Scientist: The target is a glutaredoxin family protein from Micrococcaceae: MSLQITVYTKDDCGDCARTKKLLTQKGIAHATKHVAEDNATLIASLRSISDAKGIPLGMPMVEVTNLDLGETEQWFGHRPDLVLQHIINPTRRRG

The starting design is a 93-residue minibinder: SKFKSEEERNEVVNLAAKLLILVLEDEDNMEEDMKDAKASLKENGLSEKAADKIFEEFEKNIGYFKKLVKDGNKDELKKELKKIIVKVIKEDD

How does it sit?

Colleague: The binder's first helix lays Leu15, Lys18, Leu19 and Leu22 across the target's Leu22, Pro80, Asp81 and Leu84. Its second helix and the preceding loop add mostly polar contacts. All structures and binding outcomes here are computed, with no experiment behind them. Each candidate's replacements go into the template, the best binder so far.

Scientist: Glu7 has no steady partner, Glu11 rests on the target's Arg94, and Asn44 hydrogen-bonds to its Asp81. How is binding affected by Glu7→Trp + Glu11→Trp + Asn44→Glu?

Colleague: Very negatively, by prediction. No reliable placement emerges. Glu44 might repel the target's Asp81, though the tryptophans could also contribute.

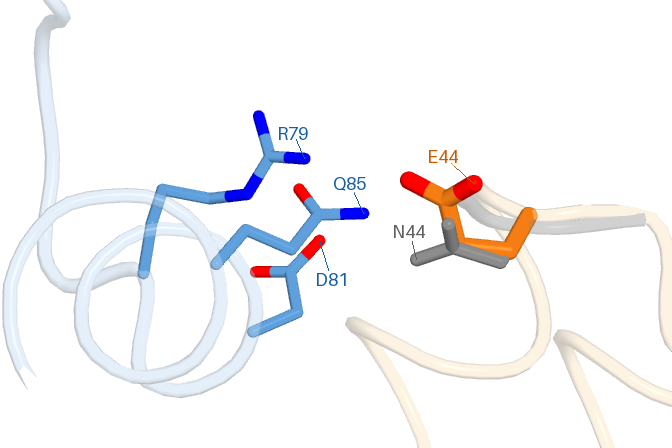
Asn44→Glu on the earlier pose near the target's Arg79, Asp81 and Gln85, with the old side chain gray, the new orange and the target blue. The close-ups each come from a single predicted structure, whose polar contacts are dashed; some don't hold up in repeat predictions, and the text doesn't count them.

Scientist: Glu43 lies against the target's Arg79. Explain what Glu7→Ser + Glu11→Lys + Glu43→Asp does.

Colleague: It impairs predicted binding. Ser7 and Lys11 find no lasting partner, and Asp43 only grazes Arg79. Lysine may be unwelcome near the target's arginine-rich tail.

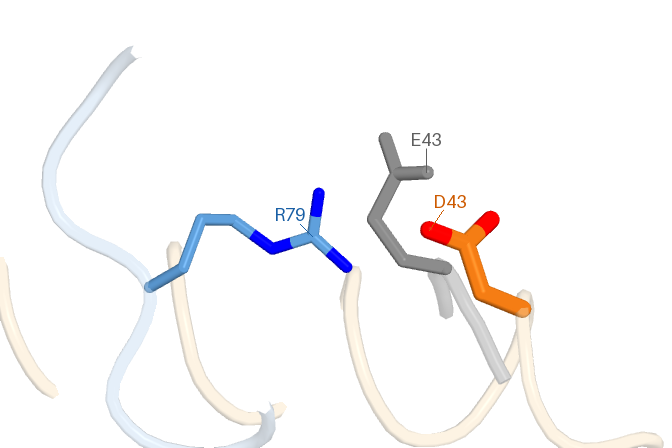
Glu43→Asp beside the target's Arg79.

Scientist: Lys18 leans on the target's Leu84, while Tyr64 has no regular contact. Would Lys18→Glu + Glu43→Arg + Tyr64→Phe compromise the hold?

Colleague: Unlikely; the modelled hold tightens, and this becomes the template. Glu18 keeps Leu84, Phe64 stays off the interface, and Arg43 meets Arg79 despite their like charges. The binder's Leu15 gains the target's Leu84, and Asn44 bonds to its Gln85. Glu18 may suit the positive tail, but no replacement can be credited alone.

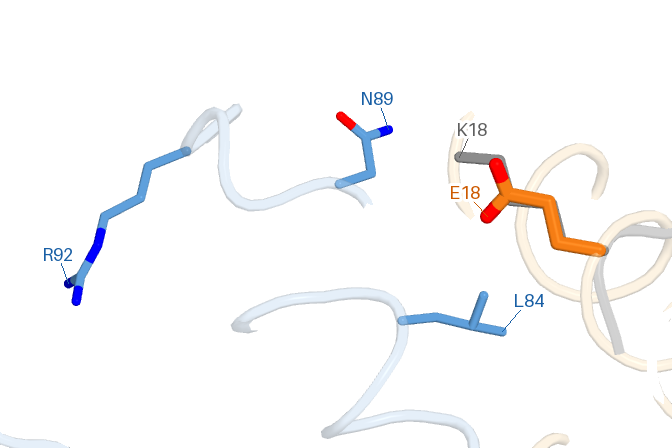
Lys18→Glu with the target's Leu84, Asn89 and Arg92.

Scientist: Leu19 covers the target's Pro80 and Leu84, while Asp26 and Asp33 form salt bridges with its Lys21 and Arg18. With Leu19→Met + Asp26→Ser + Asp33→Asn, would binding suffer?

Colleague: Yes, heavily, in the prediction. Met19 keeps both partners and adds the target's Asp81, but Ser26 merely brushes its Gln25 and Asn33 loses touch. Removing two salt bridges plausibly contributes.

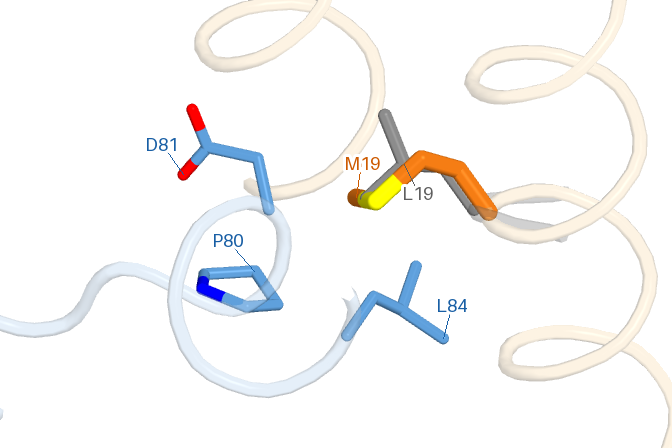
Leu19→Met against the target's Pro80, Asp81 and Leu84.

Scientist: Leu15 contacts the target's Asp81 and Leu84, and Glu25 pairs with its Lys26. How is binding affected by Leu15→Phe + Leu19→Gln + Glu25→Asp?

Colleague: The predicted effect is strongly negative, with no dependable docking. A bulky ring and a polar amide may fit poorly where two leucines covered the target's Leu84.

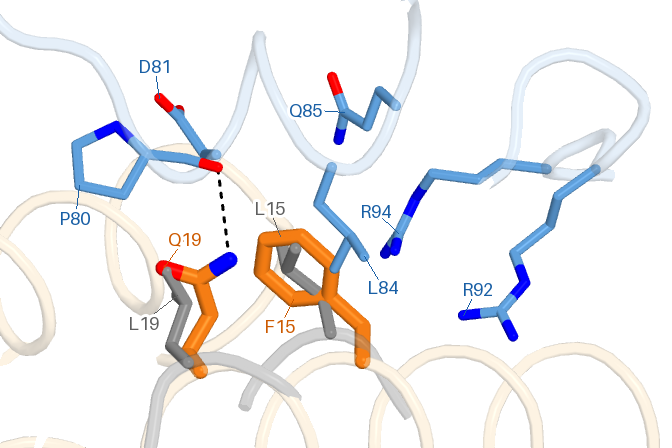
Leu15→Phe + Leu19→Gln near the target's Pro80, Asp81, Leu84 and Gln85.

Scientist: Arg43 now adjoins the target's Arg79. Explain what Leu15→Asn + Glu25→Ile + Arg43→Leu does.

Colleague: It severely impairs computed binding and leaves the placement uncertain. Asn15 offers less nonpolar surface to the target's Leu84, and Ile25 cannot form a salt bridge; either could matter.

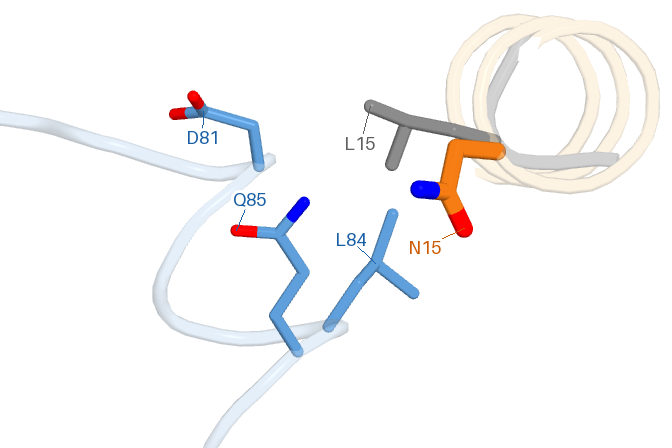
Leu15→Asn on the earlier pose, beside the target's Asp81, Leu84 and Gln85.

Scientist: Glu18 touches the target's Leu84, our Leu22 meets its Leu22 and Leu84, and Ser40 bonds to its Asp81. Would Glu18→Leu + Leu22→Tyr + Ser40→His compromise the hold?

Colleague: Yes, the modelled hold loosens. Leu18 and His40 keep those partners, while Tyr22 trades Leu84 for the target's Pro80 and a hydrogen bond to its His78. The binder's Asp36 loses its salt bridge and Asn44 its bond to Asp81, so the larger rings may be displacing neighbours.

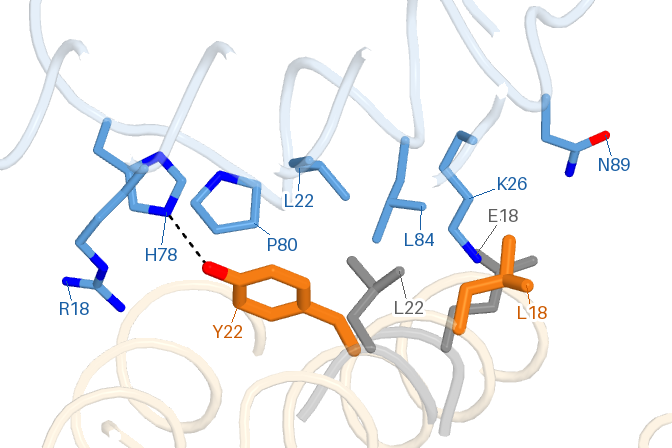
Leu22→Tyr + Glu18→Leu with the target's Leu22, His78, Pro80 and Leu84.

Scientist: Asp36 pairs with the target's Arg18 and touches its His78, and Asp26 pairs with its Lys21. With Leu15→Met + Asp26→Glu + Asp36→Asn, would binding suffer?

Colleague: Yes, it is expected to. The binder shifts: Glu26 bonds to His78, Asn36 moves to the target's Arg79, and Met15 retains only its Leu84. The two lost salt bridges may have helped fix the orientation.

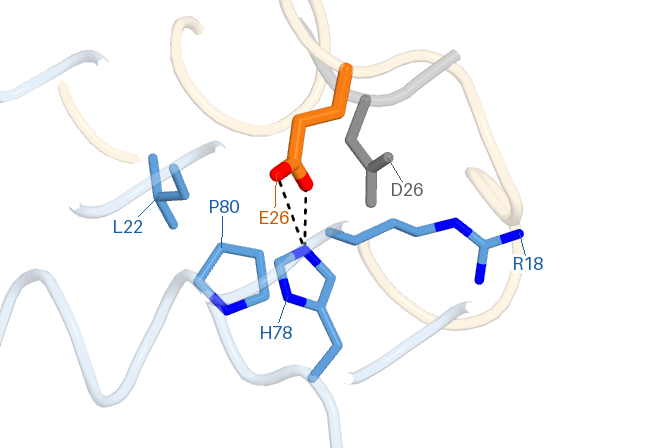
Asp26→Glu, with the old binder laid onto the new pose, near the target's Arg18, Leu22, His78 and Pro80.

Scientist: Glu32 rests against the target's Arg18. How is binding affected by Leu15→Thr + Leu19→Lys + Glu32→Asn?

Colleague: Very negatively; the prediction yields no trustworthy arrangement. Burying lysine's charge against the target's Pro80 and Leu84 would probably be costly, and threonine covers less than leucine.

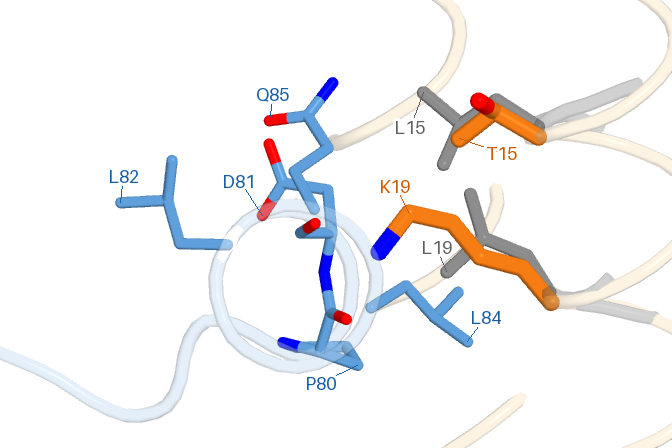
Leu19→Lys + Leu15→Thr on the earlier pose, near the target's Pro80, Asp81 and Leu84.

Scientist: Explain what Leu15→Ile + Leu22→Ala + Glu32→Arg does to those contacts with the target's Leu84, Leu22 and Arg18.

Colleague: It greatly weakens predicted binding, with no convincing fit. Alanine probably leaves a gap, Arg32 may repel Arg18, and isoleucine branches differently from leucine.

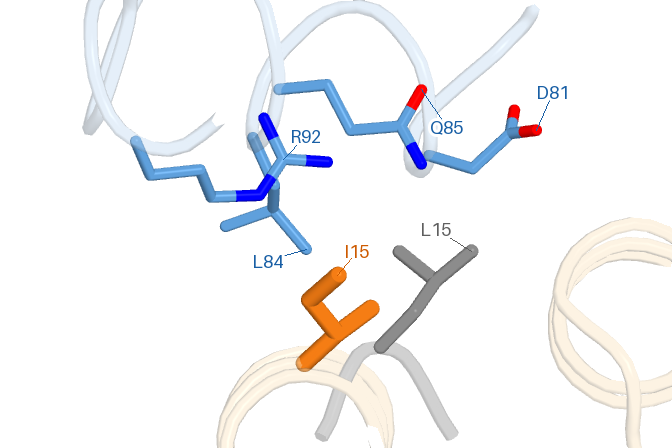
Leu15→Ile beside the target's Asp81, Leu84, Gln85 and Arg92.

Scientist: Would Leu22→Val + Asp33→Glu + Arg43→Gln, at positions facing the target's two leucines, Arg18 and Arg79, compromise the hold?

Colleague: Yes, the computed hold slackens. Glu33 keeps the salt bridge and adds a bond to the target's His78, and Gln43 bonds to Arg79. But Val22 no longer reaches the target's Leu84, a loss that may outweigh those polar gains.

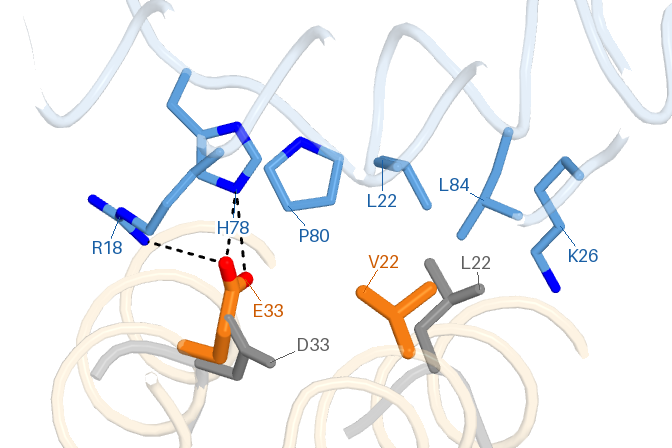
Leu22→Val + Asp33→Glu with the target's Arg18, Leu22, His78 and Leu84.

Scientist: Asn44 bonds to the target's Asp81 and Gln85. With Leu15→Phe + Leu22→Phe + Asn44→Ala, would binding suffer?

Colleague: Yes, the predicted loss is large. Phe15 keeps its partners, but Phe22 swaps the target's Leu84 for its Gln25, and Ala44 holds nothing. The binder shifts, breaking Glu25's salt bridge and Ser40's hydrogen bond, perhaps to accommodate the rings.

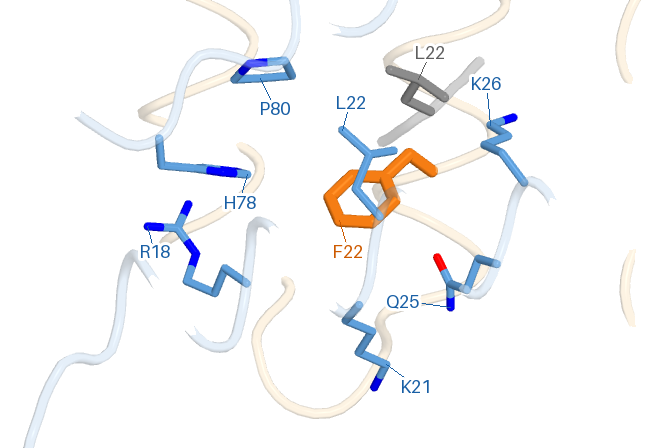
Leu22→Phe near the target's Leu22, Gln25, Lys26 and Pro80.

Scientist: Glu32 and Arg43 touch the target's Arg18 and Arg79, while Lys66 has no steady partner. How is binding affected by Glu32→Gln + Arg43→Ala + Lys66→Met?

Colleague: Positively, by prediction, making this the new template. Gln32 still lies on Arg18, Ala43 just skims Arg79, and Met66 stays clear. Relief of arginine repulsion may help, though Arg43 arrived in a favourable candidate and its removal isn't isolated.

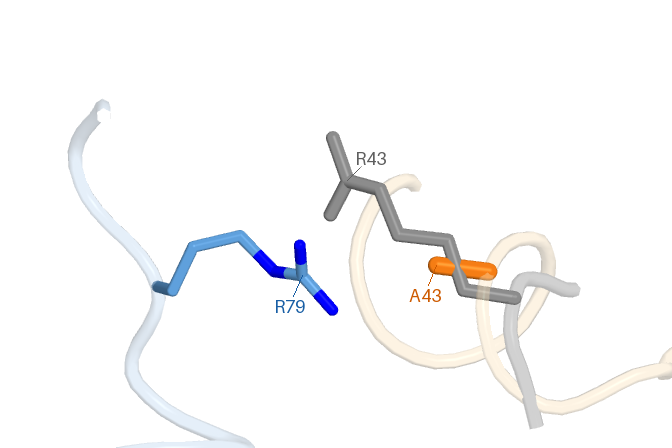
Arg43→Ala beside the target's Arg79.

Scientist: Glu11 now grazes the target's Arg93, Asn14 has no regular partner, and Glu25 pairs with its Lys26. Explain what Glu11→Asp + Asn14→Asp + Glu25→Asp does.

Colleague: It leaves predicted binding about unchanged, so the template stays. Asp25 keeps its salt bridge. The target's Arg92 gains a backbone hydrogen bond with Asp11 and a salt bridge with Asp14, but such peripheral contacts apparently add little.

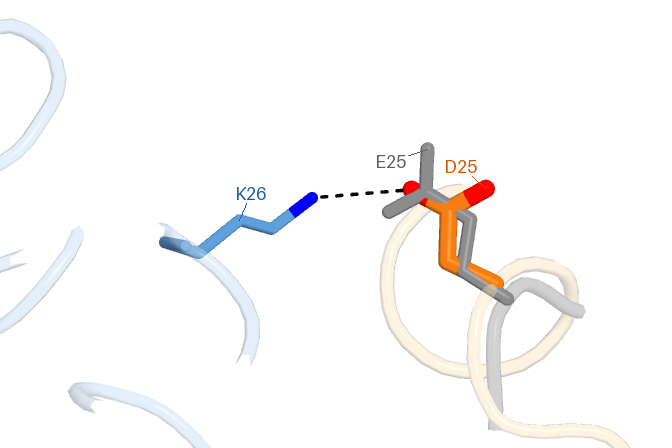
Glu25→Asp with the target's Lys26.

Scientist: Our Leu19 and Leu22 share the target's Leu84, and Asp36 pairs with its Arg18, near its like-charged Asp15. Would Leu19→Ile + Leu22→Gln + Asp36→Leu compromise the hold?

Colleague: Yes, badly, in the prediction; no credible binding position appears. Gln22 brings polarity to a nonpolar patch, and Leu36 forfeits a salt bridge, probably outweighing any relief near Asp15.

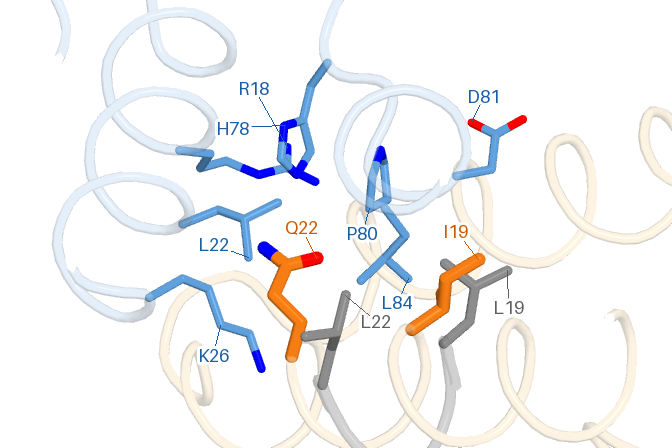
Leu22→Gln + Leu19→Ile near the target's Leu22, Pro80, Asp81 and Leu84.

Scientist: With Glu11→Ser + Asn14→Ile + Leu22→Met, changing two residues by the target's tail and one against its leucines, would binding suffer?

Colleague: Yes, modelled binding falls sharply. Yet Met22 keeps both leucine contacts, while Ser11 loses a marginal touch and Ile14 brushes the target's Arg93. The contacts don't explain so large a drop.

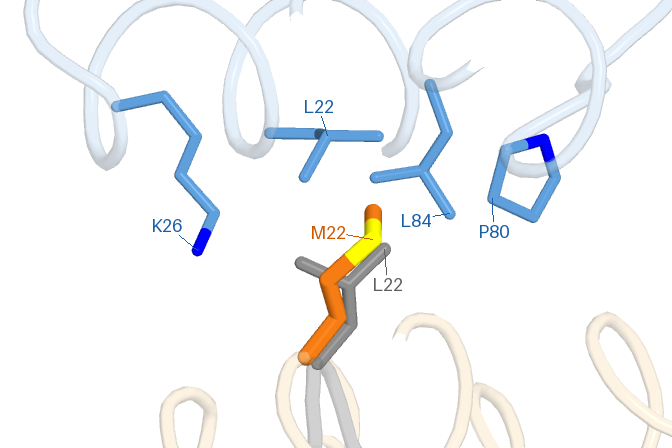
Leu22→Met with the target's Leu22, Lys26, Pro80 and Leu84.

Scientist: Which design is best overall?

Colleague: The template carrying Lys18→Glu + Glu32→Gln + Glu43→Ala + Tyr64→Phe + Lys66→Met. Its predicted binding is far better than the start's, with a confidently modelled interface in which Glu18 also hydrogen-bonds to the target's Asn89.

Its sequence: SKFKSEEERNEVVNLAAELLILVLEDEDNMEQDMKDAKASLKANGLSEKAADKIFEEFEKNIGFFMKLVKDGNKDELKKELKKIIVKVIKEDD

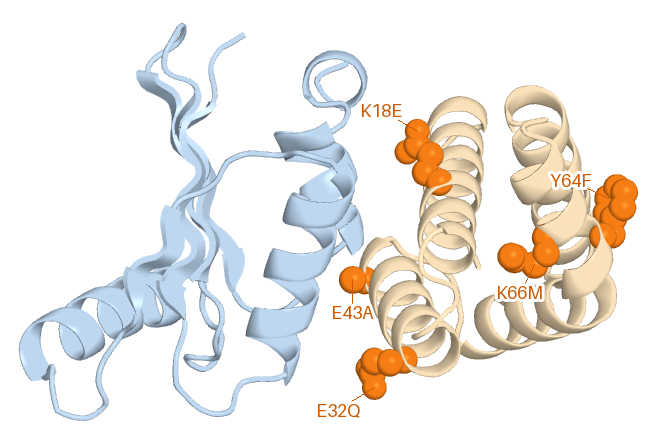
The final complex, target pale blue and binder pale orange, with side chains that differ from the start as orange spheres.

Scientist: What does this target want from a binder?

Colleague: The predictions favour leucines at binder positions 15, 19 and 22, covering the target's Leu22, Pro80 and Leu84. Every candidate altering one fares worse, though always with other replacements alongside.

Around that patch, they favour acids at binder positions 25, 26 and 36 for the target's Lys26, Lys21 and Arg18, and Ser40 and Asn44 as hydrogen-bond partners for its Asp81. The binder's Glu18, Gln32 and Ala43 belong to the best combination, without individual proof, and position 25 appears to accept either acid.

The predictions argue against putting rings, small residues or polar groups in place of the leucines, stripping the salt bridges, or trading nonpolar packing for extra hydrogen bonds.